# Antibody Fv variants against a Planococcaceae HMA domain-containing protein

Target sequence: MRKMTIFVTEAKSQRPIRELEDLLLKEPGVERALVNVADGEVKLELDETEIKESQIIRLIKEAGFHVE

Starting Fv: VH: QVQLVQSGAEVKKPGASVKVSCKASGYDFDTDYLNWMRQAPGQGLEWMGWILPQVDRTKYADKFQGRVTFTLDTSISTAYMELSRLRSDDTAVYYCAREISYIWAFGYWGQGTLVTVSS VL: DVVMTQSPLSLPVTLGQPASISCRSSQSRDPNDDFGGVHWYLQKPGQSPQLLIYKASNRFSGVPDRFSGSGSGTDFTLKISRVEAEDVGVYYCMQYSHGRATFGQGTKLEIK

Computed backbone of the complex, before any changes:
Amino acid sequence: MRKMTIFVTEAKSQRPIRELEDLLLKEPGVERALVNVADGEVKLELDETEIKESQIIRLIKEAGFHVE
Amino acid sequence: QVQLVQSGAEVKKPGASVKVSCKASGYDFDTDYLNWMRQAPGQGLEWMGWILPQVDRTKYADKFQGRVTFTLDTSISTAYMELSRLRSDDTAVYYCAREISYIWAFGYWGQGTLVTVSS
Amino acid sequence: DVVMTQSPLSLPVTLGQPASISCRSSQSRDPNDDFGGVHWYLQKPGQSPQLLIYKASNRFSGVPDRFSGSGSGTDFTLKISRVEAEDVGVYYCMQYSHGRATFGQGTKLEIK
């Protein structure tokens, strides 16, 4: 398992956070996700054999979110 | 208030299957992990796995992989645990429990369902 | 798998006296891990388990302040400052990490 921390600009209210969680938790290899509404911090626990950190960043950007 | 109400006791023969229900109320059924545990008579607690209703994802303890299936009926806020190819040592009280977000502890438990497997 | 080992397995206590239960993890556990922790449950006779302490030292809602938890690394402790009759039951430690939970064997607390 690998831990990953990123900041997502839009992850500061309920609806964008739910959309982001749905996107991430559907992906094979995303074990857990924590989103902090106060600053848009996203912490992930990943299965490295199924998904890479670069794939997570691409997925988020392709869905229209901004990674800081 | 959070409530988890489980189905009633069951008696099964070896080789059969059992399906235990867990009806949730008082919280957003979609967002929190629901865990399943069991406890054989006079024994300790054993974790069986979880389901996340939000995205219909499951994880099973290695011991139960291939024999247990977790499912949902979100229209009635109900989760199910099905255990197949029952053996006498599957006799236990089965519990569902809701995780508390961000702390990953089991804060709310169902009342338990006794499953007895005997020939 | 992470193994949680409790001691003692049987704990007779005089009413009003302190009690202490130990739990040892086979792997080091950070009590403040964002994705897990070490937790304590009480199962009173004939009841479902109830959460007492989460992430080693935090009391869950409604838990009396005579219950406290501590520990880090591999060693965790639950303490009851003054045992009451309602504290009778089986105490379990549990670790949660990497989406998996493991319980200790349980410690049966009885009034002697």

The site on the HMA domain-containing protein ran from a helix carrying R18, E21, D22, L25 and K26, through loop residues E27 and V30, onto strands presenting E31 to V35, K3 and K43 to E45. Charges of both signs surrounded the hydrophobic L25 and L34.

Antibody residues carry the prefix H: (heavy) or L: (light) and are numbered sequentially along each chain; target residues have no prefix. All structures and binding effects are model predictions, and experiments might show otherwise. Each step was built on the running best and compared with it.

## Step 1: H:Y33→R

H:Y33→R, in CDR-H1, was predicted to diminish binding and was dropped. The tyrosine had rested against R32. A second positive charge there may have been unfavorable in this background, but the variant's pose was too uncertain to tell.

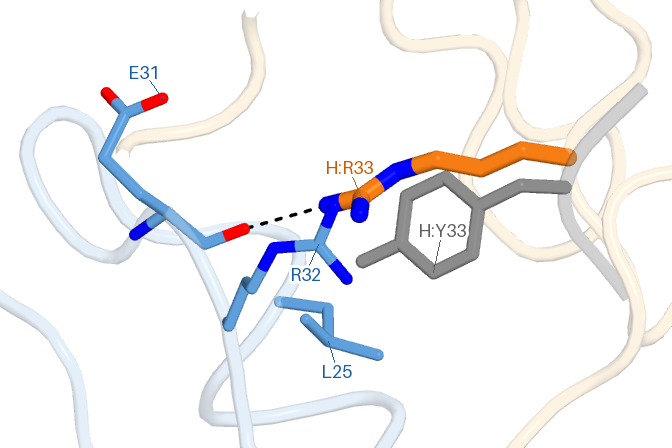
H:Y33→R near L25, E31 and R32, with the old side chain gray, the new one orange and target residues blue. Throughout, dashed lines are the polar contacts of just the one model drawn; a bond that most other predictions lack is treated as absent in the text.

## Step 2: H:E99→I/H:Y102→R

Predicted affinity decreased with the CDR-H3 pair H:E99→I/H:Y102→R, so the start remained the running best. H:E99 had formed a salt bridge with R32, while H:Y102 lay against L34 and hydrogen-bonded to the V35 backbone. No reliable pose emerged, but isoleucine cannot keep a salt bridge, and arginine may suit L34 less than a ring does.

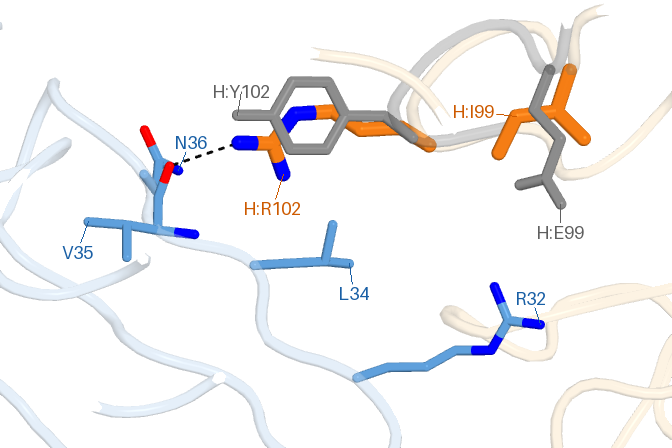
H:E99→I/H:Y102→R with R32, L34, V35 and N36.

## Step 3: H:S101→K

H:S101→K was predicted to boost binding and gave a new running best. This CDR-H3 serine had made no consistent contact, whereas the longer, positive lysine reached E21 on the helix. That salt bridge probably explains the gain. Elsewhere, H:Y33 acquired a hydrogen bond to the E31 backbone and L:H98 lost one to E45.

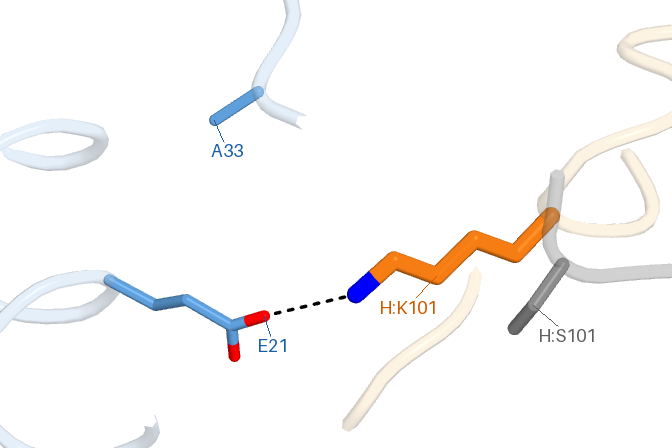
H:S101→K with E21 and A33.

## Step 4: L:D33→T

L:D33→T, in CDR-L1, brought a large predicted loss and was discarded. The aspartate had paired with K3, a salt bridge that neutral threonine cannot make. The variant could not be placed reliably, but this single mutation suggests that the negative charge mattered.

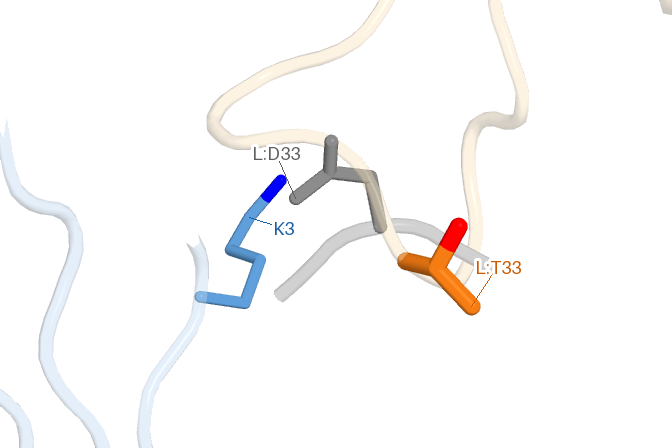
L:D33→T beside K3, overlaid on the earlier design's pose.

## Step 5: L:Y96→I

Predicted affinity was essentially unchanged by L:Y96→I, which was not kept. The CDR-L3 tyrosine had leaned on R32 and hydrogen-bonded to it; isoleucine only grazed it. H:R57 also lost its bond to the E27 backbone. These contacts therefore seemed dispensable, perhaps because other residues still held R32.

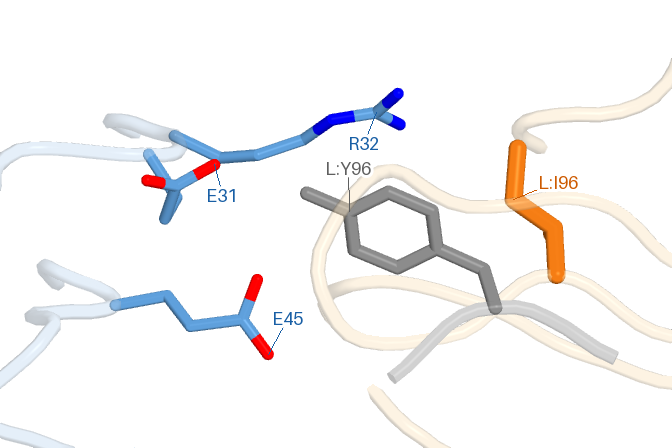
L:Y96→I with E31, R32 and E45.

## Step 6: H:R57→K/H:E99→R

The modelled interface deteriorated sharply with H:R57→K/H:E99→R, and the pair was rejected. In CDR-H2, H:R57 had bonded to the backbone of L25, E27 and V30 and formed a salt bridge with E31. H:E99 had paired with R32, so reversing its charge plausibly caused repulsion. The new pose was uncertain, and the two effects could not be separated.

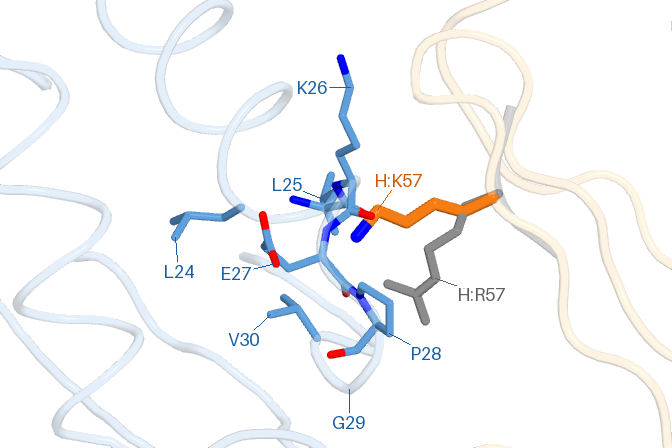
H:R57→K beside target residues L24 to V30, overlaid on the earlier design's pose.

## Step 7: H:Y33→R/L:D33→K

The predicted effect of H:Y33→R/L:D33→K was negative, leaving the running best in place. H:R33 kept the tyrosine's bond to the E31 backbone but brought positive charge close to R32. L:K33 touched K3 without the former salt bridge, and L:F35 lost contact with K3. Either pairing of like charges could have contributed.

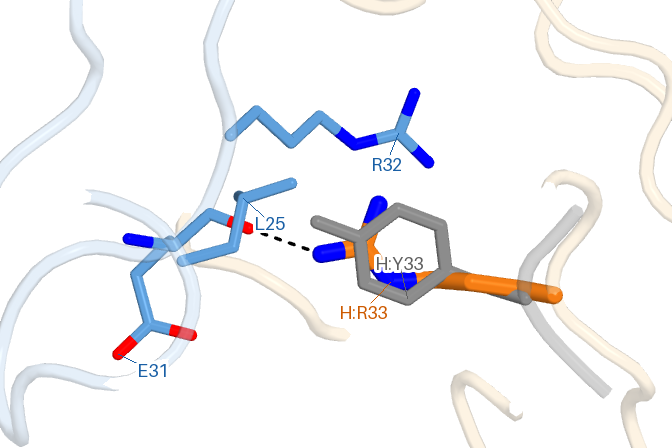
H:Y33→R with L25, E31 and R32.

## Step 8: H:V55→T/L:G99→F

H:V55→T/L:G99→F was predicted to diminish binding greatly and was set aside. H:V55, in CDR-H2, had nestled against D22, L25 and K26, while L:G99, in CDR-L3, just brushed E31. Threonine may be too polar for the helix contact, or phenylalanine too bulky for the glycine's space; there was no dependable pose to check either idea.

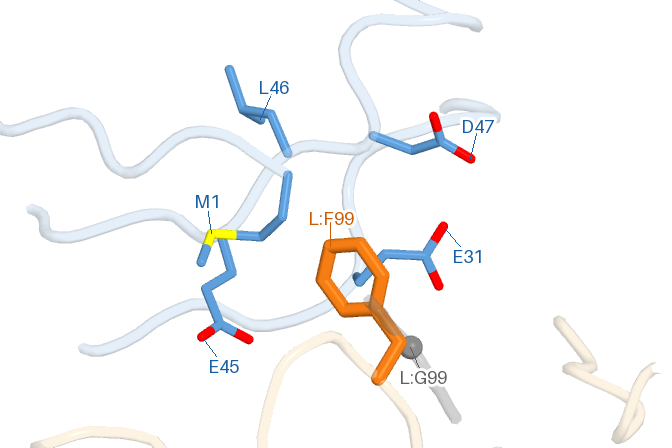
L:G99→F with M1, E31, E45, L46 and D47.

## Step 9: H:R57→K/H:Y102→F

H:R57→K/H:Y102→F had a roughly neutral predicted effect and was not carried forward. Lysine preserved the backbone bonds to L25, E27 and V30 but gave up the E31 salt bridge. Phenylalanine covered L34 as tyrosine had. Unless the changes offset each other, neither that bridge nor the tyrosine hydroxyl added much.

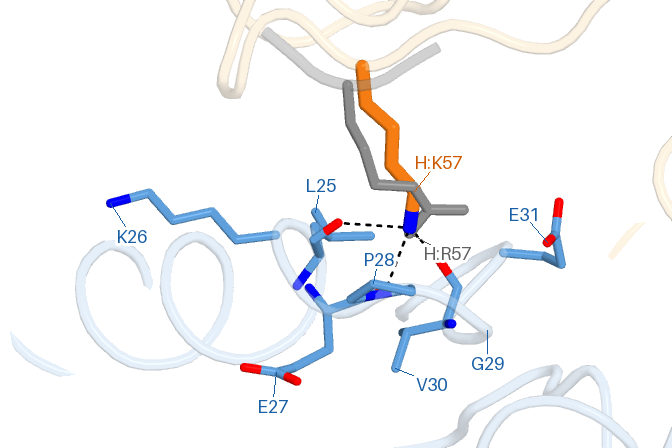
H:R57→K with target residues L25 to E31.

## Step 10: H:R57→W/L:G99→Y

Predicted affinity decreased steeply with H:R57→W/L:G99→Y, and neither mutation was retained. The new contacts could not be assigned with confidence. Tryptophan lacks the flexible, charged tip with which arginine had engaged the target's loop backbone and E31. As in step 8, a ring also replaced L:G99, possibly crowding the space near E31.

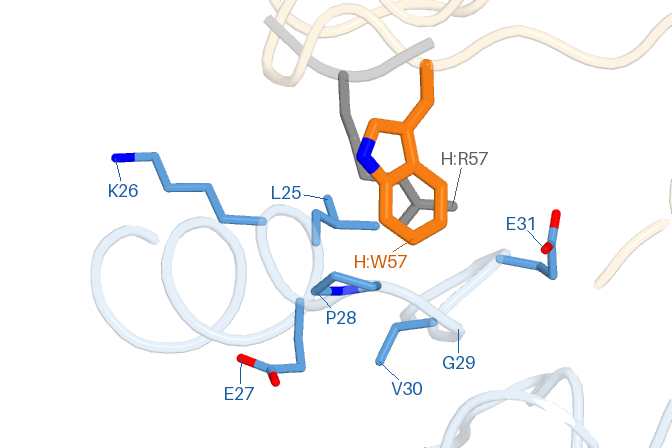
H:R57→W with target residues L25 to E31.

## Step 11: H:R57→K/H:W104→N

H:R57→K/H:W104→N produced a large predicted gain and became the running best. Lysine retained the backbone bonds to L25 and V30, losing the links to E27 and E31. In CDR-H3, tryptophan had covered R32 and L34, whereas asparagine scarcely reached R32. H:Y33 switched its hydrogen bond from the E31 backbone to R32, and L:H98 regained its bond to E45.

Both mutated residues lost contacts, so their own interactions do not explain the gain. Removing the bulky ring may have let neighboring residues settle, though H:W104→N was never tested alone.

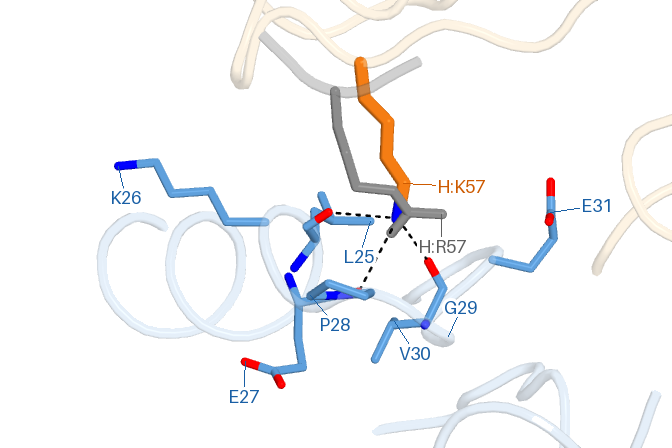
H:R57→K with target residues L25 to E31.

## Step 12: H:L52→F/H:K57→H

The predicted effect of the CDR-H2 pair H:L52→F/H:K57→H was strongly negative, and it was dropped. Phenylalanine contacted L25 as leucine had. Histidine kept the L25 backbone bond and touched K26 but lost the bond to V30, while L:F35 traded contact with K3 for A33. A shorter, mostly neutral histidine may span the loop poorly, although the bulkier H:F52 could also be responsible.

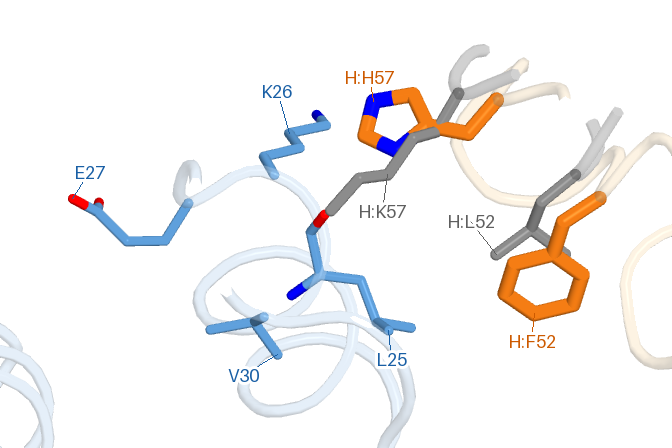
H:L52→F/H:K57→H with L25, K26, E27 and V30.

## Step 13: H:Y33→R/L:H98→E

The modelled interface improved with H:Y33→R/L:H98→E, and both mutations joined the running best. Arginine exchanged the tyrosine's R32 contacts for a salt bridge and a backbone hydrogen bond with E31, despite lying near the positive R32. In CDR-L3, glutamate kept the histidine's contact with M1 but not its bond to E45.

H:Y33→R had accompanied predicted losses in steps 1 and 7. The E31 bridge, absent in step 7, may have offset repulsion here, helped perhaps by L:E98 or the step 11 mutations.

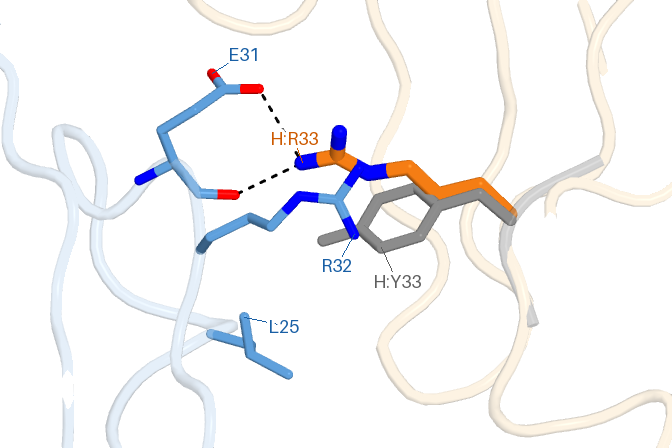
H:Y33→R with L25, E31 and R32.

## Step 14: H:V55→T/L:D33→V

A large predicted loss followed H:V55→T/L:D33→V, so the running best stood. The mutations added polarity where valine had met D22, L25 and K26, and removed the charge that paired with K3. No trustworthy pose was obtained, but the result echoed steps 4 and 8.

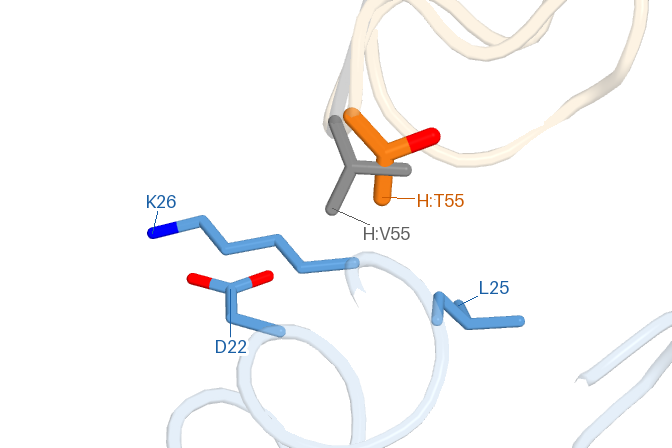
H:V55→T beside D22, L25 and K26, overlaid on the earlier design's pose.

## Step 15: H:Q54→R/H:K57→R

H:Q54→R/H:K57→R, both in CDR-H2, decreased predicted affinity and was not adopted. Glutamine had touched R18 and hydrogen-bonded to E21 and D22. Arginine formed salt bridges with both acids and bonded to the R18 backbone, but sat near R18's positive charge. H:R57 held only the V30 backbone, where lysine had also held L25 and E27. Repulsion or those lost bonds may have outweighed the new bridges.

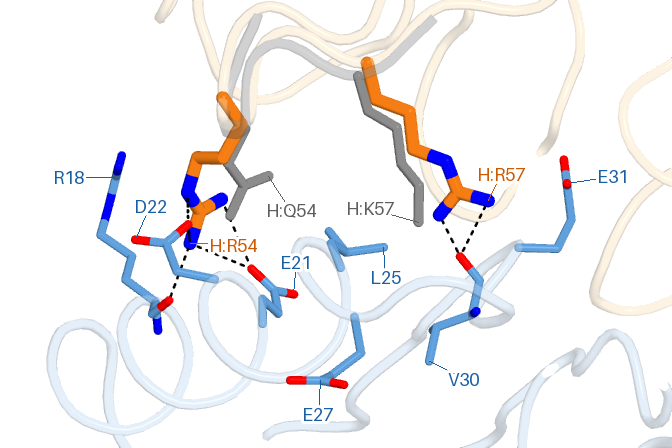
H:Q54→R/H:K57→R with R18, E21, D22, L25, E27, V30 and E31.

## Final design: H:Y33→R/H:R57→K/H:S101→K/H:W104→N/L:H98→E

The best design overall came from step 13, with predicted affinity far above that of the start.

Final Fv: VH: QVQLVQSGAEVKKPGASVKVSCKASGYDFDTDRLNWMRQAPGQGLEWMGWILPQVDKTKYADKFQGRVTFTLDTSISTAYMELSRLRSDDTAVYYCAREIKYINAFGYWGQGTLVTVSS VL: DVVMTQSPLSLPVTLGQPASISCRSSQSRDPNDDFGGVHWYLQKPGQSPQLLIYKASNRFSGVPDRFSGSGSGTDFTLKISRVEAEDVGVYYCMQYSEGRATFGQGTKLEIK

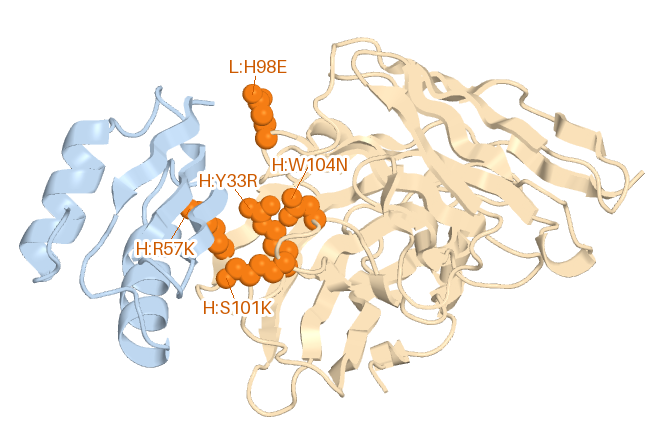
The final complex, with the target pale blue, the binder pale orange and side chains that differ from the start as orange spheres.

## What the predictions favored

The predictions favored matching the target's charges locally. Acidic H:D30, H:E99, L:D33 and L:D34 faced R18, R32, K3 and K43, respectively, while H:K101 met E21, and H:K59 and H:R33 met E31. Single mutations supported L:D33 and H:K101 most directly; arginine at H:33 depended on its background.

At H:57, a flexible, positive donor such as lysine suited the loop backbone, and neutral, polar H:Q54 fitted among R18, E21 and D22. Nonpolar packing came from H:V55 on the helix and from aromatic H:Y102 and L:F35 around L34. H:104 did not need a large ring.

The predictions argued against removing the acid at L:D33. On evidence from paired mutations only, they also disfavored losing the acid at H:E99, threonine at H:55, arginine at H:54, and rings at H:52, H:57 or L:99.